# Fitting a nanobody to GrdX

Our story began at a phenylalanine on a helix of GrdX, a protein from Clostridia. Around its ring lay a largely greasy surface, flanked by acidic side chains and bordered by a loop with a pair of glycines. Facing this site was a nanobody of 119 residues.

The target sequence: MKTGEYTVITNNPYFLKEPVKGEIRYMNFPPMKILTEARDLIHKGYILITHPLVGGIKPNQTPYRTVILSAGPGPVDIDSVRVIGDSILIMEKFLKVKPIPPMADDIKKDLAFMDYTLIKEALESR

The starting nanobody: QVQLQESGGGLVQAGGSLRLSCAASGSTFNIGVMGWYRQAPGKLRELVAAISRHGNTAYADSVKGRFTISRDNAKNTVYLQMNSLKAEDTAVYYCNAAVDRYDRPEQYWGQGTQVTVSS

Here is the predicted structure of the unmutated complex.
Amino acid sequence: MKTGEYTVITNNPYFLKEPVKGEIRYMNFPPMKILTEARDLIHKGYILITHPLVGGIKPNQTPYRTVILSAGPGPVDIDSVRVIGDSILIMEKFLKVKPIPPMADDIKKDLAFMDYTLIKEALESR
Amino acid sequence: QVQLQESGGGLVQAGGSLRLSCAASGSTFNIGVMGWYRQAPGKLRELVAAISRHGNTAYADSVKGRFTISRDNAKNTVYLQMNSLKAEDTAVYYCNAAVDRYDRPEQYWGQGTQVTVSS
């Protein structure tokens, strides 16, 4: 694994078409599962590069979630543990209010592109 | 090629309001996301708000409830209504348009417009 590359946990297929530098771990799972997969890696020593709810879209209004982690594990990062835990709680609260609605394909394509765009810009601003 | 023209920045007192506009011209086909970012001196550029072609919005936590993004697809124009402005909102605001081309996405940026909030 190259220095400066990322580990990308995502259910957004746009990252397969237009990857960022690093390992893409694509999973056709609901957004909550994406967060719990990232949490498990964080407990193994991966560090959050982006906020798990980056982009600010309410978690129950998009089917897509992307989490960017460090290239490989190191010492457990306590800040990453706290932030992913808080993000899971926030998503749980929104999903209890209203589940993610079914969406037309063109709306899903737009949301996939929006998720990719916001993640890419968050990475480039670092 | 997409060109972005911002307008509406300026000096405003805390608690006041401003409305930013950004019009896209040129090859505006497939502009999928439009939005606003801001950068204060010595800080990284941060997302303020973004809006998809279908009206899905994203906001930074620091502006939720105070700022509203909207989009007129026929005019390829995005607006940012900024209410209850605080000194912390002082920054250069940049318009952004993301285009989903066949073989790669592209992003375009305006030159920025200064917003200064005085106490």

Every structure and outcome I describe was computed, and none was tested by experiment. Residues are numbered sequentially along each chain, without an antibody numbering scheme.

That phenylalanine was the target's Phe113, and the binder's CDR1 and CDR3 loops met over it. CDR2 lay against the target's Asp106, Asp110 and Leu111, while the framework reached its Leu118 and Glu121. Each candidate was made by mutating the best design so far.

## 1. Asp103Glu

We began in the binder's CDR3, where Asp103 only grazed the target's Glu18. Taken on its own, Asp103Glu appeared neutral for predicted binding. The longer side chain also just brushed Glu18, so it apparently kept the same charge without finding a partner. The starting design stayed.

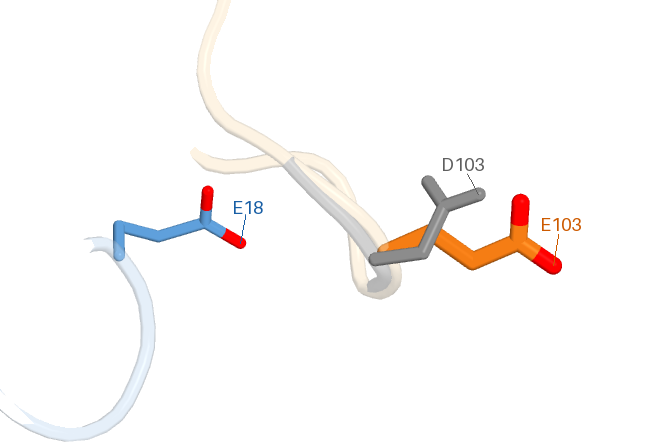
Asp103Glu near Glu18, with the old side chain in gray, the new one in orange and the target in blue. The close-ups each come from a single predicted structure, whose polar contacts are dashed; only those that persist from model to model count as bonds in the text.

## 2. Ile51Lys/Asp103Leu/Arg104Tyr

The binder's Ile51, in CDR2, hardly met the target's Met114, and its Asp103 and Arg104, in CDR3, skimmed the target's Glu18. With these mutations, the modelled complex seemed far more loosely bound, and we kept the starting design.

The nanobody could no longer be placed reliably. Position 51 usually points into a nanobody's core, where lysine would be unwelcome, but I could not separate that possibility from the CDR3 changes.

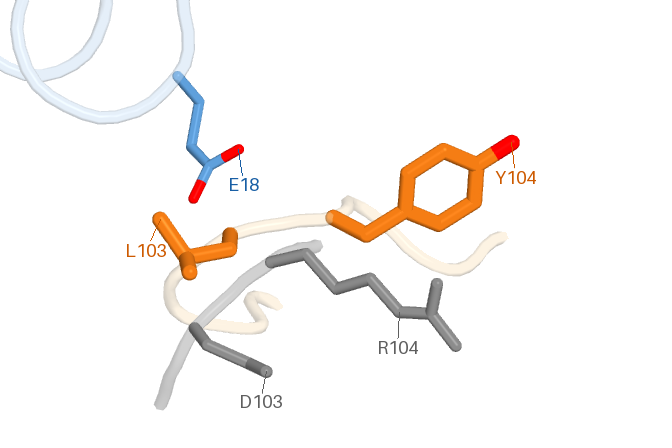
Asp103Leu/Arg104Tyr near the target's Glu18, with the variant laid onto the earlier design's pose.

## 3. Ser52Gln/Tyr59Asn/Tyr102Ile

In CDR2, Ser52 lightly touched the target's Met114, and Tyr59 its Gly55 and Gly56. The binder's Tyr102, in CDR3, had no lasting partner. Together, these mutations severely compromised predicted affinity and were dropped.

No trustworthy binding arrangement emerged. Glutamine might have crowded the interface, or the tyrosines might have supported the binder's own shape, but the blame could not be assigned.

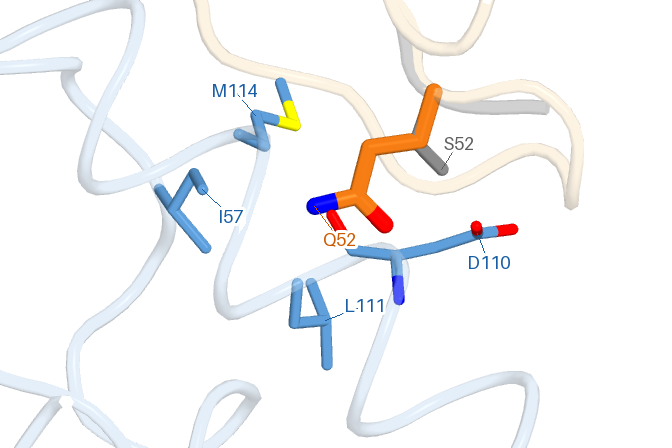
Ser52Gln among the target's Ile57, Asp110, Leu111 and Met114, with the variant laid onto the earlier design's pose.

## 4. Gln107Ser

Gln107, late in the binder's CDR3, brushed the target's Thr117, Lys120 and Glu121. The Gln107Ser variant gained predicted affinity and became the best design so far.

Serine only grazed Glu121, while elsewhere the binder's Tyr59 gained a backbone-to-backbone hydrogen bond with the target's Gly55. My inference was that trimming a long, poorly engaged side chain let the nanobody settle closer against the target.

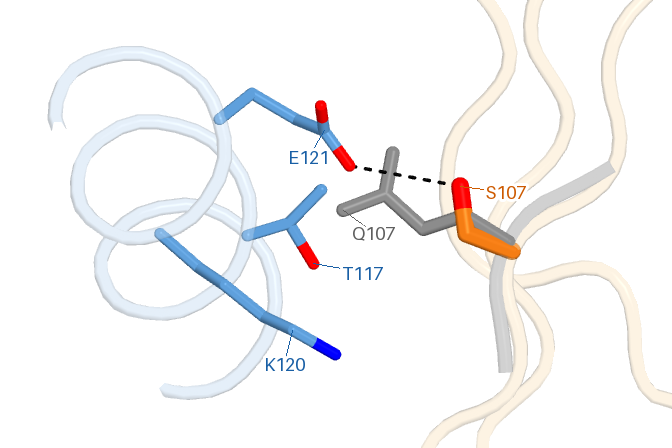
Gln107Ser beside the target's Thr117, Lys120 and Glu121.

## 5. Ala58Arg

Ala58, in CDR2, rested on the target's loop at Gly55 and Ile57. On the prediction, I called Ala58Arg a loser for binding, and it was set aside.

Arginine kept those contacts and reached the target's Met114 and Leu118, but the binder's Arg53 lost its salt bridge to the target's Asp110. More contact did not help, perhaps because it pushed a charge into greasy surroundings.

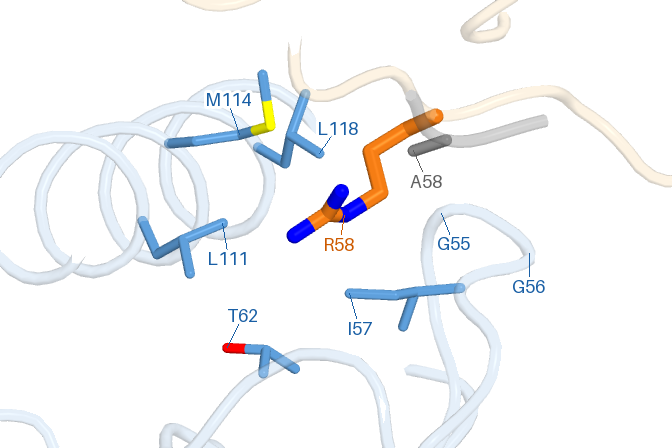
Ala58Arg near the target's Gly55, Ile57, Met114 and Leu118.

## 6. His54Tyr

His54, in CDR2, hydrogen-bonded to the target's Asp106 and Asp110 and leaned on its Ile107. Between the best design so far and the His54Tyr variant, neither was the better predicted binder, so histidine stayed.

Tyrosine kept the bond to Asp106 but merely lay against Asp110. That aspartate gained hydrogen bonds from the binder's Ser52 and Arg53 backbone while losing the Arg53 salt bridge. It looked like an even trade.

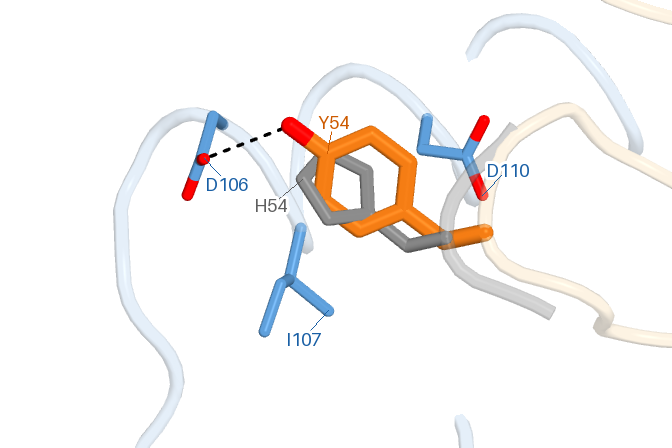
His54Tyr against the target's Asp106, Ile107 and Asp110.

## 7. Ile51Tyr

The binder's Ile51 made only glancing contact with the target's Met114. Taken on its own, Ile51Tyr appeared to disfavor predicted binding, and was not kept.

Tyrosine touched Met114 no more closely, and the contacts did not explain the loss. Since lysine here had also been part of a weaker candidate, I suspected that isoleucine served the binder's own fold.

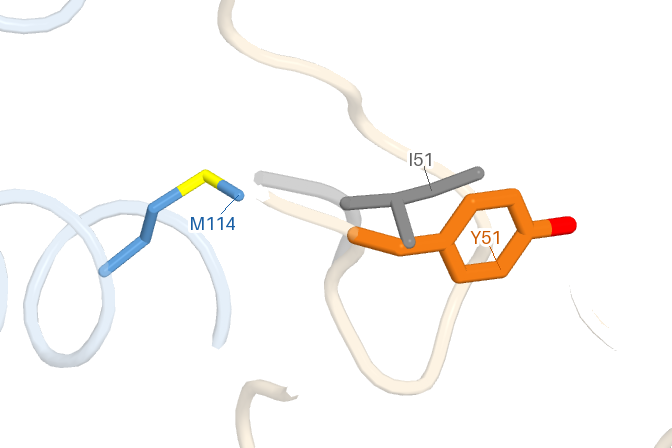
Ile51Tyr near the target's Met114.

## 8. Ser52Leu

Next door, the binder's Ser52 sat just within reach of the target's Met114. With Ser52Leu, the modelled complex seemed much more loosely bound, so serine remained.

Leucine pressed against the target's Asp110 and Leu111. Meanwhile, the binder's His54 lost its hydrogen bond to Asp110, its Val33 left the target's Phe113, and its Tyr37 left the target's Glu121. Such widespread losses suggested that extra bulk had levered the nanobody out of position, as glutamine might have done earlier.

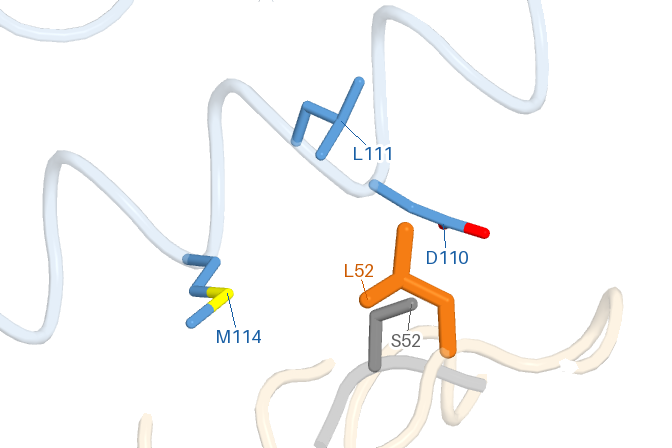
Ser52Leu among the target's Asp110, Leu111 and Met114.

## 9. Asn56Phe

The binder's Asn56, in CDR2, lay on the target's Leu111. The Asn56Phe mutation boosted predicted affinity and was carried forward alongside Gln107Ser.

The ring covered the target's Ile107 as well as Leu111, plausibly a better match for that greasy patch than a polar amide. The target's Asp110 gained hydrogen bonds from the binder's Ser52 and the backbones of Arg53 and His54. The improvement came despite losing the Arg53 salt bridge and the Tyr59 backbone bond.

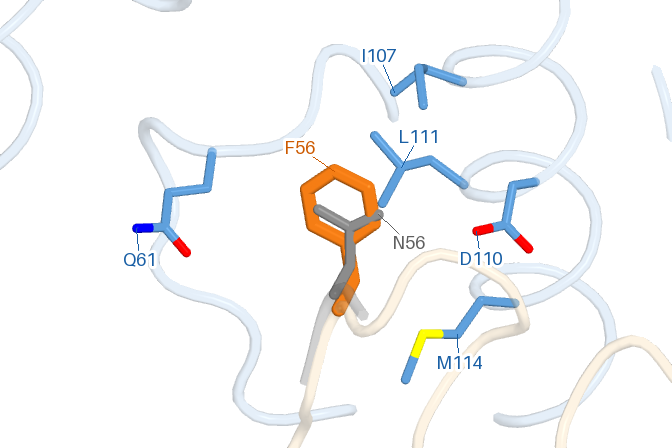
Asn56Phe among the target's Gln61, Ile107, Asp110, Leu111 and Met114.

## 10. His54Tyr

With phenylalanine now nearby, the binder's His54 still bonded to the target's Asp106 and Asp110 and touched its Ile107. The His54Tyr variant roughly kept its predicted affinity, and was not adopted.

Tyrosine gave up the side-chain bond to Asp110 but preserved the backbone bond, the bond to Asp106 and the packing. Either polar ring seemed to serve.

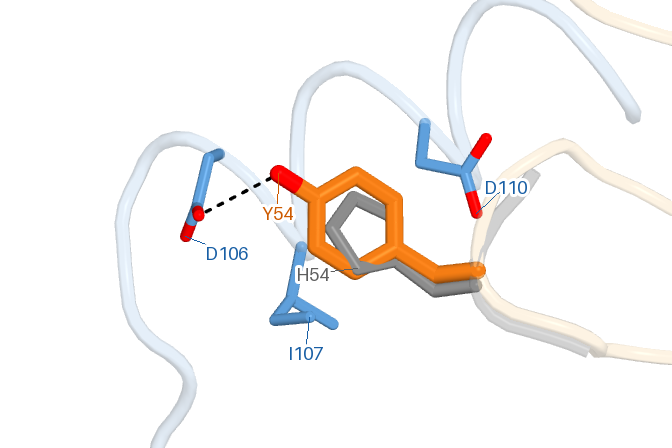
His54Tyr with the target's Asp106, Ile107 and Asp110.

## 11. Arg53Lys

The binder's Arg53, in CDR2, now held the target's Asp110 through its backbone. I called Arg53Lys neutral for predicted binding, and arginine stayed.

Lysine made the same bond, as one would expect when the main chain does the work. Farther off, the binder's Asp103 gained a salt bridge to the target's Lys17, without evident benefit.

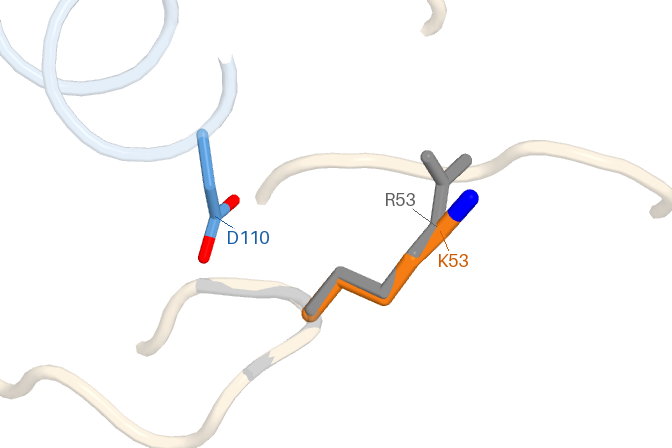
Arg53Lys beside the target's Asp110.

## 12. Ala98Phe/Asp100Phe/Pro105Val

These CDR3 residues all touched the target's Phe113. Ala98 also met its Thr117, Asp100 hydrogen-bonded to its Tyr14, and Pro105 lay on its Glu18 and Tyr116. Of the two designs, the better predicted binder was by far the best design so far, which we retained.

The variant found no dependable placement. The new rings might have overfilled the space around Phe113, and phenylalanine could not replace aspartate's hydrogen bond, but no mutation was isolated.

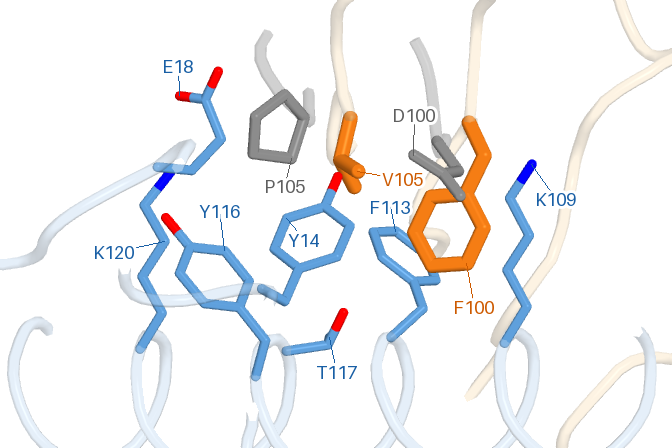
Pro105Val/Asp100Phe near the target's Tyr14, Glu18, Phe113 and Tyr116, with the variant laid onto the earlier design's pose.

## 13. Gly32Asp/Ser52Asp/Asn96Lys

The binder's Gly32, in CDR1, skimmed the target's Asp110 and Phe113. Its Ser52 hydrogen-bonded to Asp110, and its Asn96, in CDR3, grazed the target's Glu121. Taken together, these mutations appeared to strongly disfavor predicted binding, and were discarded.

Both new aspartates sat close to Asp110, which lost its bonds to the binder's backbone. Lysine did form a salt bridge with Glu121, but repulsion between the acids probably outweighed it.

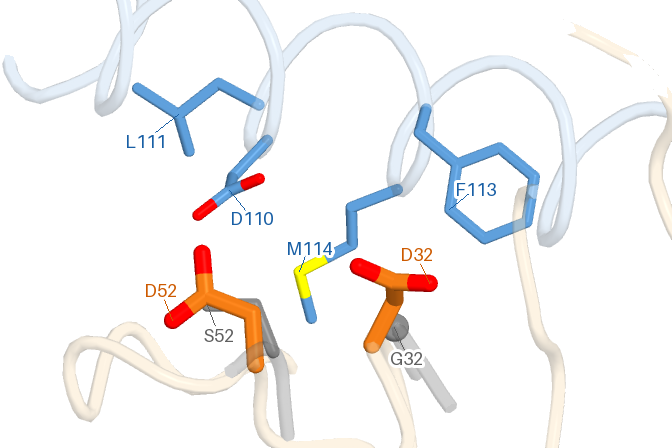
Ser52Asp/Gly32Asp around the target's Asp110, Leu111, Phe113 and Met114.

## 14. Arg53Trp/His54Tyr/Pro105Phe

The binder's Arg53 and His54 gripped the target's Asp110, with His54 also bonding to Asp106. In CDR3, Pro105 rested on the target's Glu18, Phe113 and Tyr116. With these mutations, the modelled complex seemed more tightly bound, and this became the best design so far.

Trp53 and Tyr54 kept the backbone bonds to Asp110, and the binder's Tyr59 regained its bond to the target's Gly55. Phe105 kept proline's contacts and extended to the target's Thr117 and Lys120. That broader coverage was a plausible explanation, as His54Tyr alone had been neutral, but neither new residue at 53 or 105 was tried separately.

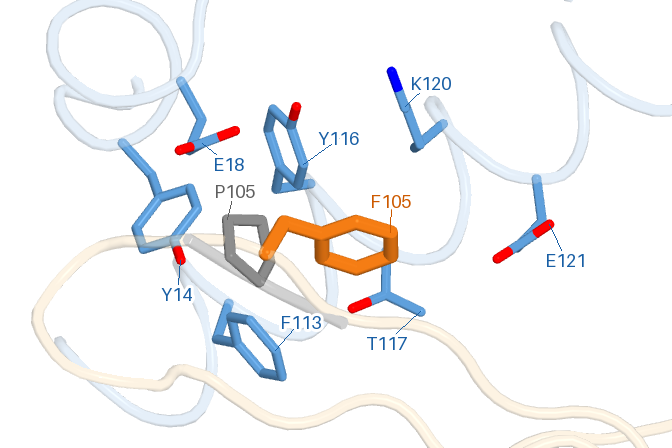
Pro105Phe among the target's Glu18, Phe113, Tyr116, Thr117 and Lys120.

## 15. Thr57Asn

The binder's Thr57, in CDR2, hardly reached the target's Ile57 and Met114. The Thr57Asn mutation left predicted affinity about the same, and threonine stayed. Asparagine was just as loosely engaged, suggesting that this side chain mattered little at the interface.

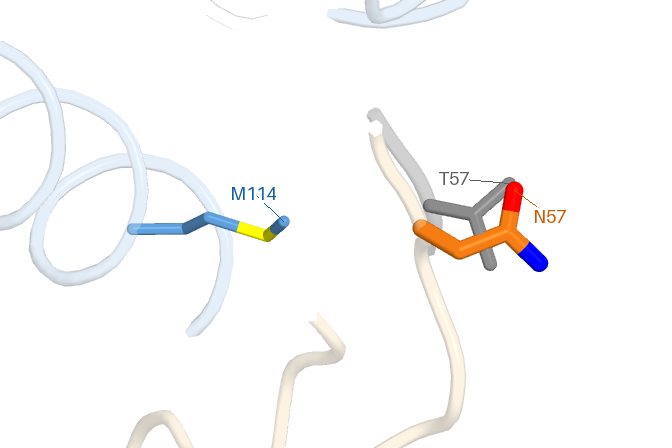
Thr57Asn near the target's Met114.

## What GrdX wanted from a binder

The overall best was candidate 14, carrying Arg53Trp/His54Tyr/Asn56Phe/Pro105Phe/Gln107Ser. It was predicted to bind far better than the start, with a confidently modelled interface.

Its sequence: QVQLQESGGGLVQAGGSLRLSCAASGSTFNIGVMGWYRQAPGKLRELVAAISWYGFTAYADSVKGRFTISRDNAKNTVYLQMNSLKAEDTAVYYCNAAVDRYDRFESYWGQGTQVTVSS

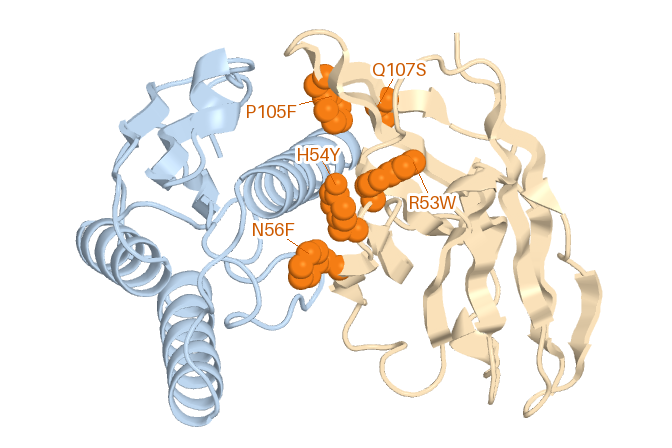
The whole final complex, with the target in pale blue, the binder in pale orange and the side chains that differ from the start as orange spheres.

The predictions favored surrounding the target's Asp110 with hydrogen-bond donors: a small serine at binder position 52 and the backbone at 53 and 54. A salt bridge there appeared dispensable. Histidine or tyrosine at 54 served the target's Asp106, and phenylalanine at 56 suited its Ile107 and Leu111.

Around the target's Phe113, the favored design kept the binder's compact Val33 and Ala98, with Asp100 bonding to the target's Tyr14. An aromatic ring at 105 probably helped. The target's Glu121 was held by the binder's Tyr37, Arg45 and Trp109, and in the final model by a hydrogen bond from the short Ser107.

The predictions argued against bulk at binder position 52, arginine at 58, replacing Ile51 and, most likely, acids beside the target's Asp110. They favored covering greasy patches where there was room, while leaving the tight spots to small residues.